The target was a Synechocystis type II toxin-antitoxin system VapC family toxin: MKLLFDTHIILWYLEGNTNLNRNLIPVIKNPQNKLHASMASLWEVSIKVGLGKLLLDRPFCELKENLKENDFKIIDITFSDTLCNESLPLHHRDPFDRILISQAISRSMTLVSQDSKFKQYPVKILEL

The starting nanobody, numbered sequentially along its chain, was: EVQLVESGGGLVQAGGSLRLSCVASGITIGNNLLAWYRQPPGNERDWVATIGKHIINYADSVKGRFTVSRDNAKNTLYLQMNSLEPEDTATYYCWDSDNNIWGQGTLVTVSS

Computed backbone of the complex, before any changes:
């Protein structure tokens, strides 16, 4: 499966946080799954760290290599993603959530999130 | 009252084709982000296809066999299903995600 992870799931996994649903561990470790993180998620993290609203276990400058070490591919925002976002229904106002949903739709990826708000969109959400 | 009504389901032999329709009333589907889902017997509802203003995407299991389209003059969403397999047996639902409205579903049974 092509999986796109929301920001909280990424951080919880990398830090071993117990808020992560443990049933995600075998999914993430399955080599048949292609793991993706959005540059939009990294941007969101950089903002929150810079504002003092988020504390990371490892410095932010290590996040790219930490993702690579855990087999996550970082994906950029394309113009096709932004076209999808322009027509996306306004169920969410959070721009980071909206671009994640848009990327999952435009690229046919399965979203990995514990947030039920994503169910308002015609995107495949990983069921455990 | 706002509703979506699916039709065109039925019994078909493997390798056959069906065209499903989803007629909207009380709303204009326009460029809304619309989708087809299916629920196989005894299973969860699964994504099939999405059509929006600038996007058309399909689940891997139906890619190349199914085509989603819309006719705004008829306020109707379509799913053309070709080369049907027994695994395509399900209740098919249309969804307008802009308005968060589901149809009631139409049953498709594919026999060998």
């Amino acid at each position: 499966m092509k999986l796109l992870f929301d920001t909280h799931i990424i951080l919880w996994y990398l830090e071993g946080n117990t808020n992560l649903n443990r049933n995600l561990i075998p999914v993430i470790k399955n080599p048949q799954n292609k793991l993706h993180a959005s540059m939009a998620s990294l941007w969101e993290v950089s903002i929150k760290v810079g504002l003092g609203k988020l504390l990371l276990d490892r410095p932010f400058c290590e996040l790219k290599e930490n993702l690579k070490e855990n087999d996550f591919k970082i994906i950029d925002i394309t113009f096709s993603d932004t076209l999808c976002n322009e027509s996306l229904p306004l169920h969410h106002r959070d721009p980071f959530d909206r671009i994640l949903i848009s990327q999952a739709i435009s690229r046919s990826m399965t979203l990995v999130s514990q947030d039920s708000k994503f169910k308002q969109y015609p995107v495949k959400i990983l069921e455990l | 009252e706002v509703q979506l009504v699916e039709s065109g389901g039925g019994l078909v032999q493997a390798g056959g084709s069906l065209r499903l329709s989803c007629v909207a009333s009380g709303i204009t589907i326009g460029n809304n982000l619309l989708a087809w889902y299916r629920q196989p017997p005894g299973n969860e509802r699964d994504w099939v296809a999405t059509i929006g203003k600038h996007i058309i995407n399909y689940a891997d299991s139906v890619k190349g066999r199914f085509t989603v389209s819309r006719d705004n003059a008829k306020n109707t969403l379509y799913l053309q299903m070709n080369s049907l397999e027994p695994e395509d047996t399900a209740t098919y639902y249309c969804w307008d995600s802009d308005n968060n409205i589901w149809g009631q579903g139409t049953l498709v049974t594919v026999s060998s």

All the structures and binding outcomes here came from computation, and none was measured.

## Step 1: Leu33Gly

We begin in the binder's CDR1 with Leu33Gly, which was expected to reduce affinity. Leucine had rested against target Pro89 and Pro122, whose rings offer a nonpolar surface. With glycine, no reliable binding pose emerged, plausibly because nothing was left to cover those rings. The starting design remained our best so far, the incumbent.

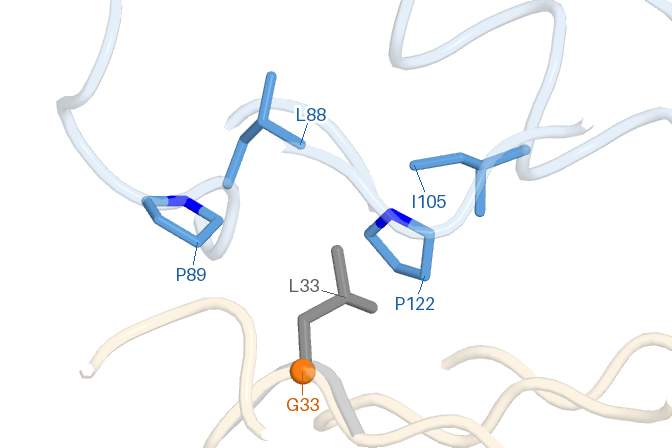
Leu33Gly is laid onto the earlier pose, with the old residue gray, the new one orange, and target Leu88, Pro89, Ile105 and Pro122 blue. Here and below, any dashes link polar atoms that lie close in one sampled model; the text counts only contacts that most of the models share.

## Step 2: Lys53Asp

Next came Lys53Asp in CDR2, and predicted affinity fell. The lysine had formed a salt bridge with target Glu86 and touched Ser87. The variant could not be placed with confidence, but in the old pose aspartate would have turned attraction to Glu86 into repulsion. Lysine stayed.

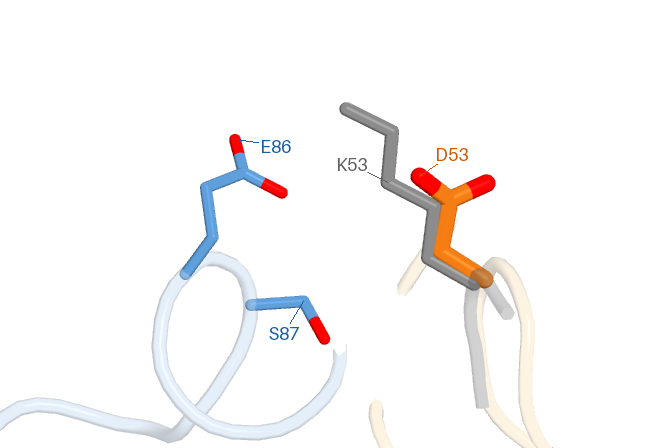
Lys53Asp is overlaid on the earlier pose beside target Glu86 and Ser87.

## Step 3: Asn100Leu

In CDR3, Asn100Leu was expected to enhance affinity. Asparagine had made no lasting contact, whereas leucine lay against target His91 and Gln120. Binder Ser97 also gained a hydrogen bond to the backbone of Gln120. Remember that polar residues have ring faces and methylene groups too, and these probably gave leucine something to pack against. This design became the incumbent.

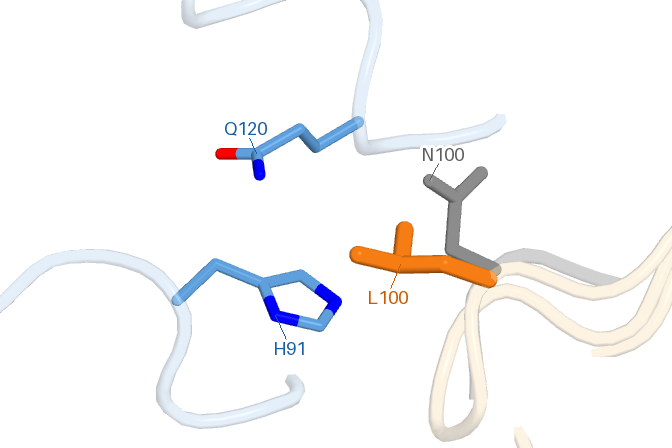
Asn100Leu is shown with target His91 and Gln120.

## Step 4: Leu33Arg/Ser97Phe/Leu100Glu

Together, Leu33Arg/Ser97Phe/Leu100Glu were expected to reduce affinity sharply. In the incumbent, the two leucines had covered target Pro89, Pro122, His91 and Gln120, while Ser97 hydrogen-bonded to His91 and Gln120. Two nonpolar side chains became charged, a small one became bulky, and no dependable pose remained. Any of the three could have been responsible, and all were discarded.

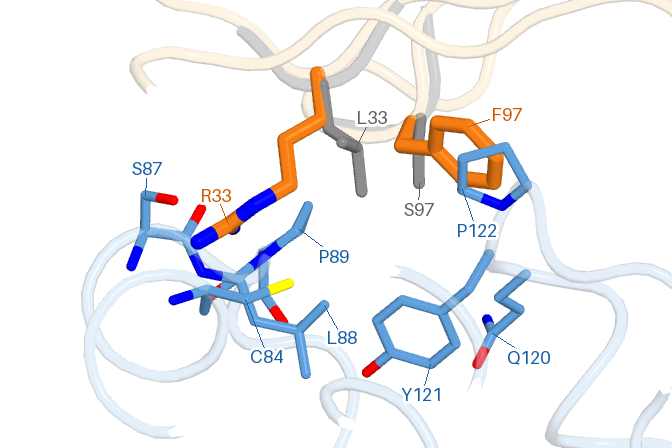
Ser97Phe and Leu33Arg are laid onto the earlier pose near target Ser87, Pro89, Gln120 and Pro122.

## Step 5: Thr50Phe/Asp98Ala/Leu100His

Thr50Phe/Asp98Ala/Leu100His brought a large drop in expected affinity. Binder Thr50 had both touched target Pro122 and hydrogen-bonded to its backbone, Asp98 had met Pro89, and Leu100 had met His91 and Gln120. Phenylalanine has no hydroxyl and needs much more room, which may have mattered. But with three mutations and an uncertain pose, we cannot assign blame. The incumbent stood.

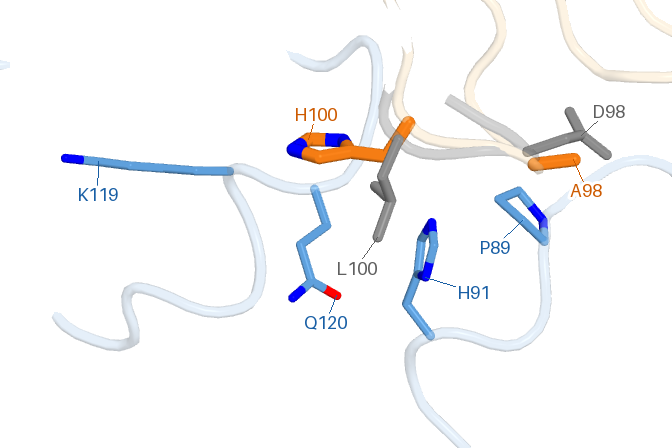
Leu100His and Asp98Ala appear with target Pro89, His91, Lys119 and Gln120.

## Step 6: Leu33Met

On its own, Leu33Met was expected to reduce affinity greatly. Leucine's packing against target Pro89 and Pro122 gave way to a complex with no trustworthy pose. Methionine is also nonpolar and similar in size, though longer and more flexible, so the contacts did not explain a loss this large. In this background, leucine was kept.

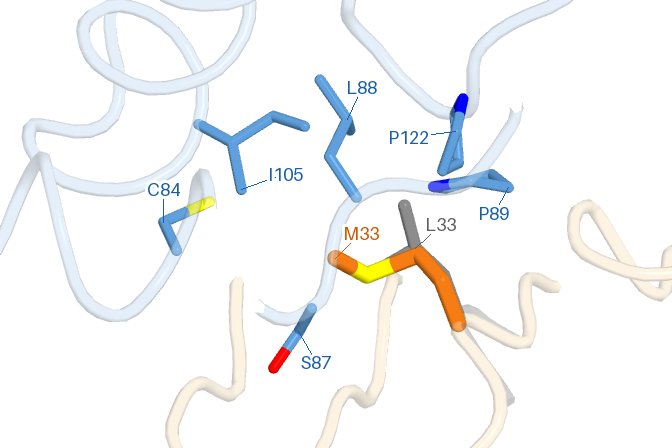
Leu33Met is shown among target Cys84, Ser87, Leu88, Pro89, Ile105 and Pro122.

## Step 7: Ser97Arg

For Ser97Arg, the prediction was much lower affinity. Consider what the serine had been doing: it touched target Pro122, bonded to the backbone of Gln120, and used its own backbone to bond to His91. A long, charged arginine probably did not fit such close quarters, although there was no firm pose to confirm that. The mutation was dropped.

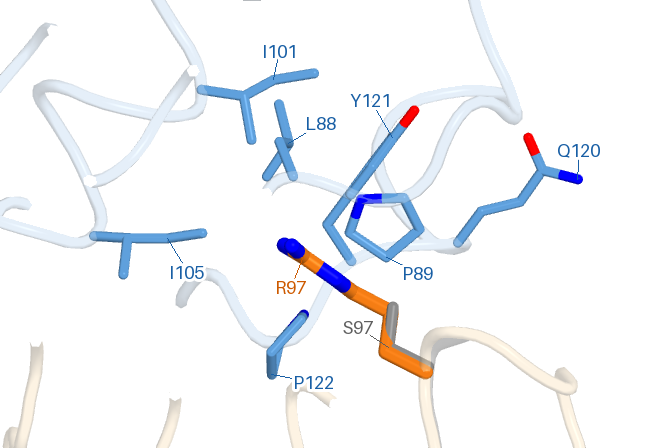
Ser97Arg is overlaid on the earlier pose near target Leu88, Pro89, Gln120, Tyr121 and Pro122.

## Step 8: Leu33Gly/Ser97Asp/Asp98Tyr

The combination Leu33Gly/Ser97Asp/Asp98Tyr was expected to reduce affinity by a wide margin. Each of the original residues had touched target Pro89, Pro122 or both, and the variant found no convincing placement. Glycine at binder position 33 had already been unfavorable alone, but the effects of its companions could not be separated. None was carried forward.

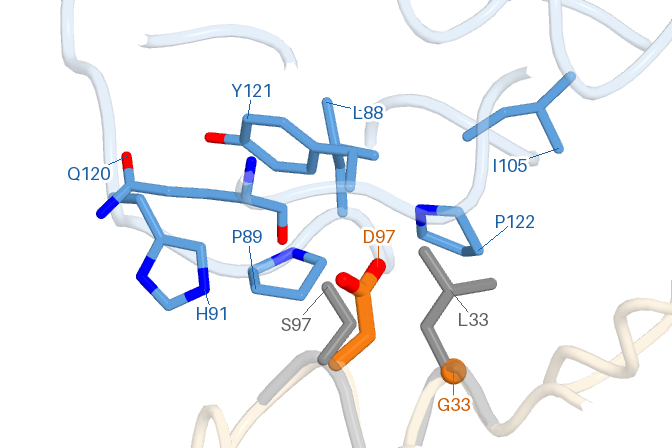
Ser97Asp and Leu33Gly are laid onto the earlier pose with target Pro89, His91, Gln120 and Pro122.

## Step 9: Leu33Ile

With Leu33Ile, expected affinity fell steeply. Isoleucine has the same atoms as leucine but branches next to the backbone. That shape may have sat poorly against target Pro89 and Pro122, though without a reliable pose the size of the loss went unexplained. The incumbent kept its leucine.

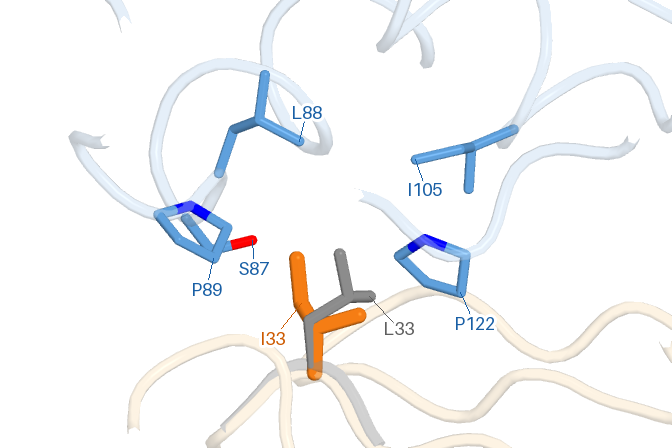
Leu33Ile is overlaid on the earlier pose beside target Ser87, Leu88, Pro89, Ile105 and Pro122.

## Step 10: Asp98Leu

Asp98Leu, in CDR3, was expected to reduce affinity. Aspartate had leaned on target Pro89, and you might think leucine would suit a proline better, yet the pose became uncertain. Perhaps this loop position was partly exposed to water and preferred a polar group. Leucine was not adopted.

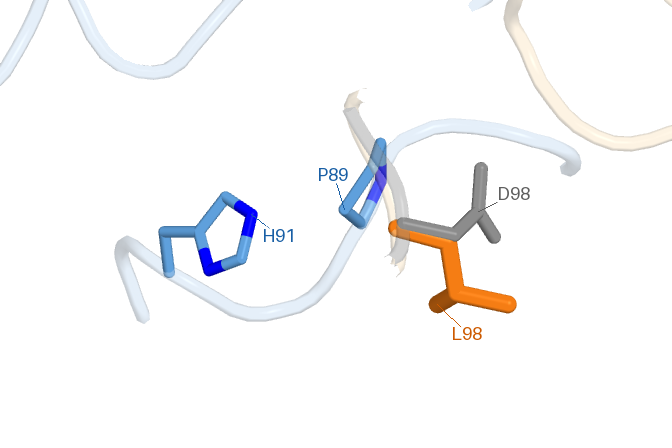
Asp98Leu appears beside target Pro89 and His91.

## Step 11: Asn57Ser

Back in CDR2, Asn57Ser enhanced predicted affinity. Serine kept the hydrogen bond to the backbone of target Ile105 but, in this model, lacked asparagine's bond to Ser108. Instead the backbone of binder Tyr58 bonded to Ser108, and binder Trp47 bonded to the backbone of target Pro122. Meanwhile, binder Lys53 eased away from target Ser87, and Ser97 lost its bond to target Gln120. The shorter side chain may have let the neighboring backbone settle closer. Ser57 joined Leu100 in the incumbent.

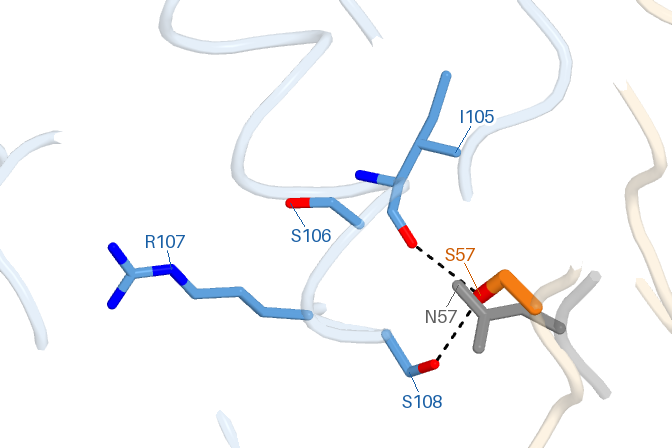
Asn57Ser is shown with target Ile105, Ser106, Arg107 and Ser108.

## Step 12: Lys53Arg/His54Phe/Ser97Tyr

Lys53Arg/His54Phe/Ser97Tyr was expected to reduce affinity. The old residues had sat by target Glu86, Leu83, His91 and Pro122, but now the nanobody was modelled on a different surface. Its Arg53 met target Tyr13, Leu14, Asn66 and Asn70, close to the like charge of Lys29. Its Phe54 lay among target residues including Leu14 and Leu63, and its Tyr97 bonded to target Arg22. So a wealth of new contacts need not mean a better design. The incumbent was retained.

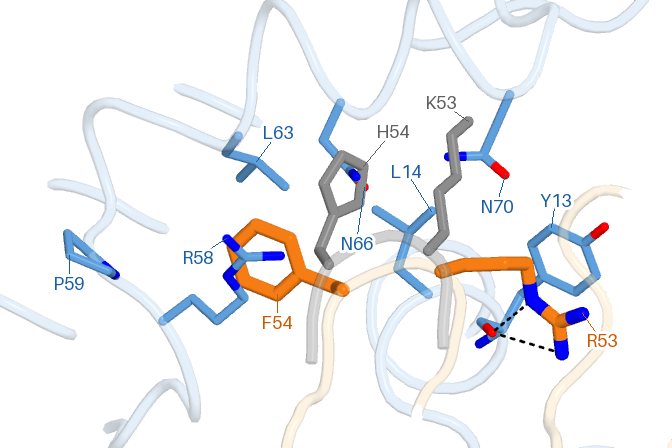
His54Phe and Lys53Arg are shown with the old binder laid onto the new pose, near target Tyr13, Leu14, Leu63, Asn66 and Asn70.

## Step 13: Ile55Tyr

After Ile55Tyr, predicted affinity was far lower. Isoleucine had rested on target Ser106, and tyrosine rested on Ile105 instead. Binder Trp47 gained packing against target Pro122, and Ser97 recovered its bond to the target's Gln120 backbone. These contacts did not account for the loss, although the large ring may have been awkward to accommodate. Isoleucine stayed.

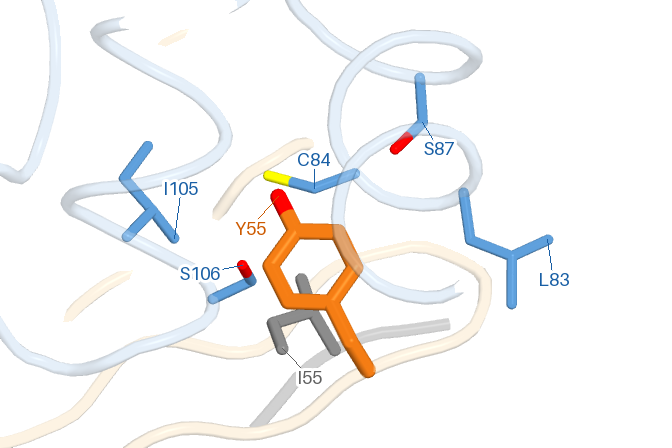
Ile55Tyr appears with target Leu83, Cys84, Ser87, Ile105 and Ser106.

## Step 14: Thr50Met/Tyr58Gln/Leu100Ile

Thr50Met/Tyr58Gln/Leu100Ile was expected to reduce affinity severely. The old residues had engaged target Pro122, Ser108, His91 and Gln120, and the variant had no credible pose. As in step 5, Thr50 and Leu100 were replaced together, so losing the threonine's hydrogen bond was a reasonable suspect but an unproven one. All three mutations were set aside.

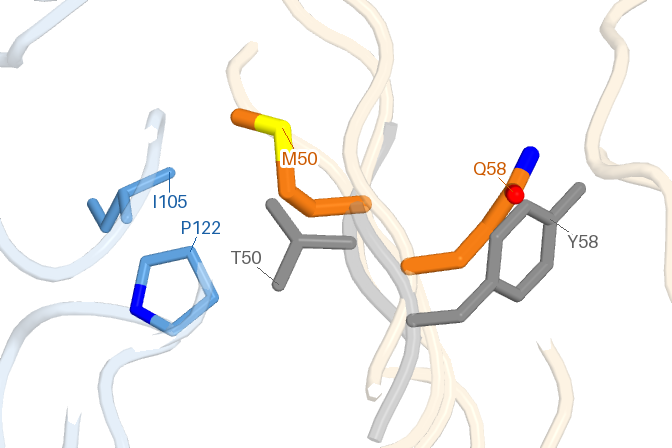
Thr50Met and Tyr58Gln are shown with target Ile105 and Pro122.

## Step 15: Leu33Val

Leu33Val lowered expected affinity. Valine still reached target Pro89 and Pro122 and added Ser87, while binder Ile55 shifted from target Ser106 to Cys84. One reading is that the shorter side chain covered the prolines less fully and altered how CDR2 sat. The incumbent did not change.

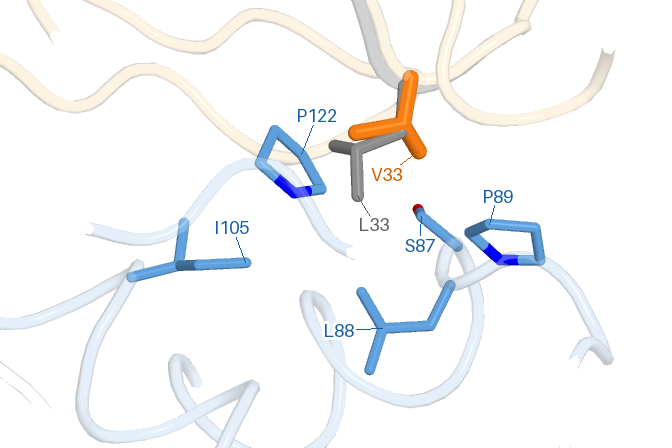
Leu33Val appears among target Ser87, Leu88, Pro89, Ile105 and Pro122.

## Step 16: Asp98Gln

Asp98Gln was expected to leave affinity about unchanged. Where aspartate had packed against target Pro89, glutamine only grazed Pro89 and His91. This suggested that the negative charge was dispensable, provided the side chain stayed polar. With no clear gain, the incumbent remained.

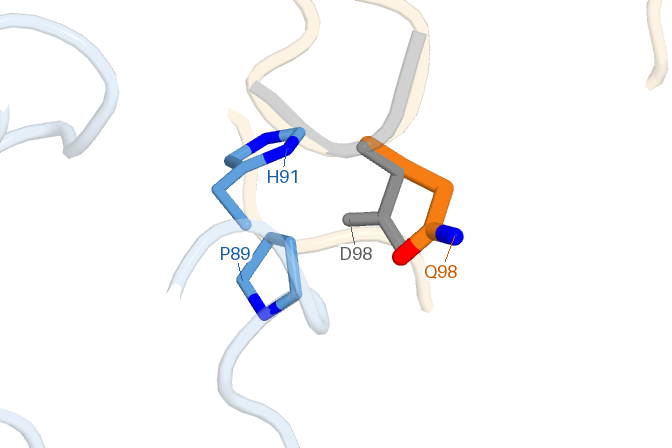
Asp98Gln is shown beside target Pro89 and His91.

## Step 17: Leu33Met/Tyr58Met/Asp98Asn

Leu33Met/Tyr58Met/Asp98Asn was expected to enhance affinity greatly, and it became the incumbent. Binder Met33 held on to target Pro89 and Pro122 and also reached Leu88. Met58 kept the backbone hydrogen bond to target Ser108, and Asn98 kept the contact with Pro89.

It is tempting to credit methionine's extra reach, but recall that Leu33Met alone fared very badly in step 6, before Ser57 was present. Its effect may have depended on that serine or on its two companions, or the companions may have supplied the gain. The contacts did not settle this.

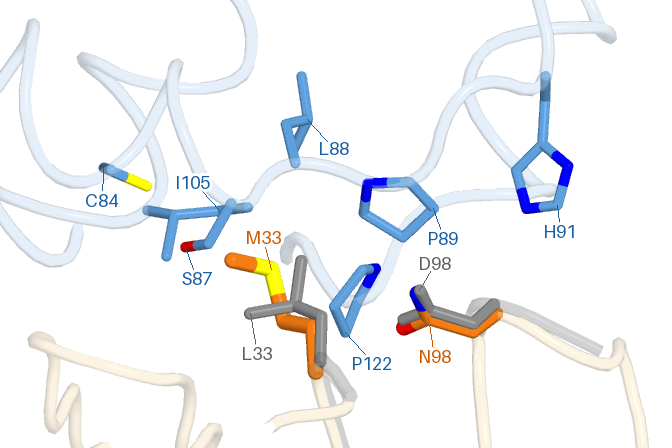
Leu33Met and Asp98Asn appear with target Leu88, Pro89, His91, Ile105 and Pro122.

## Step 18: Gly52Ala

With Gly52Ala in CDR2, predicted affinity was essentially the same. Glycine had made no consistent contact, and the new methyl group just brushed target Ser87. Binder Met33 gained packing against target Ser87 and Ile105, and Thr50 against Ile105, but Lys53 lost its salt bridge to target Glu86. Those changes may have cancelled out, and glycine was kept.

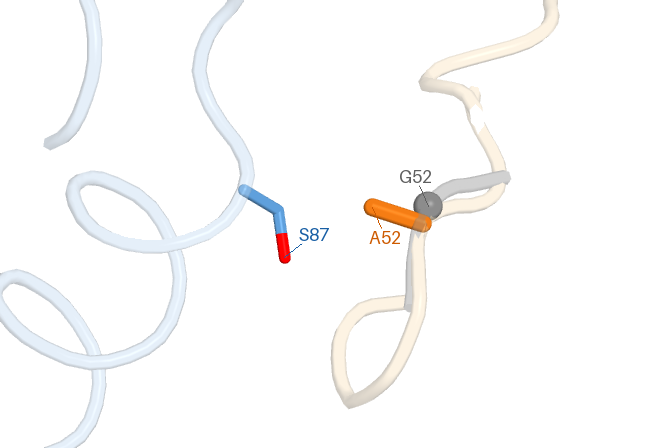
Gly52Ala is shown next to target Ser87.

## What the predictions favored

The best design overall came from step 17 and carried Leu33Met/Asn57Ser/Tyr58Met/Asp98Asn/Asn100Leu: EVQLVESGGGLVQAGGSLRLSCVASGITIGNNMLAWYRQPPGNERDWVATIGKHIISMADSVKGRFTVSRDNAKNTLYLQMNSLEPEDTATYYCWDSNNLIWGQGTLVTVSS

Its expected affinity was far above that of the starting nanobody, although its interface was predicted with only moderate confidence.

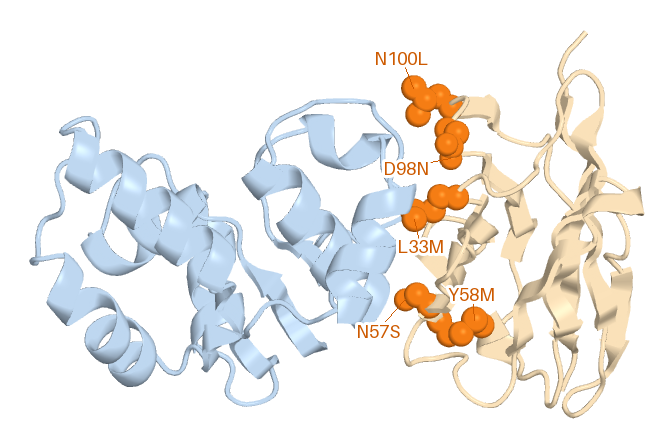
The whole final complex is shown with the target pale blue, the binder pale orange, and side chains that differ from the start as orange spheres.

So what did this target want? The predictions favored close packing around its Pro89 and Pro122. On the binder, that meant a nonpolar residue at 33, leucine or methionine depending on the surrounding sequence, and a polar residue at 98. It also meant keeping the small, hydrogen-bonding Thr50 and Ser97, although Thr50 was never changed alone. Binder Trp95, never varied, spanned target Gln120 to Pro122, and leucine at 100 added packing against His91 and Gln120.

Around that center, the predictions favored serine at binder position 57, which in the final model bonded to target Ile105 and Ser108, along with isoleucine at 55 against target Ser106 and lysine at 53 facing Glu86. The binder's backbone at 58 also bonded to Ser108, and its framework Asp46 paired with target Lys124.

They disfavored glycine or beta-branched residues at binder position 33, aspartate at 53, tyrosine at 55, arginine at 97 and leucine at 98. Each of those verdicts came from a particular background, however, and as Met33 showed, a mutation that was unfavorable alone could still belong to the best predicted combination.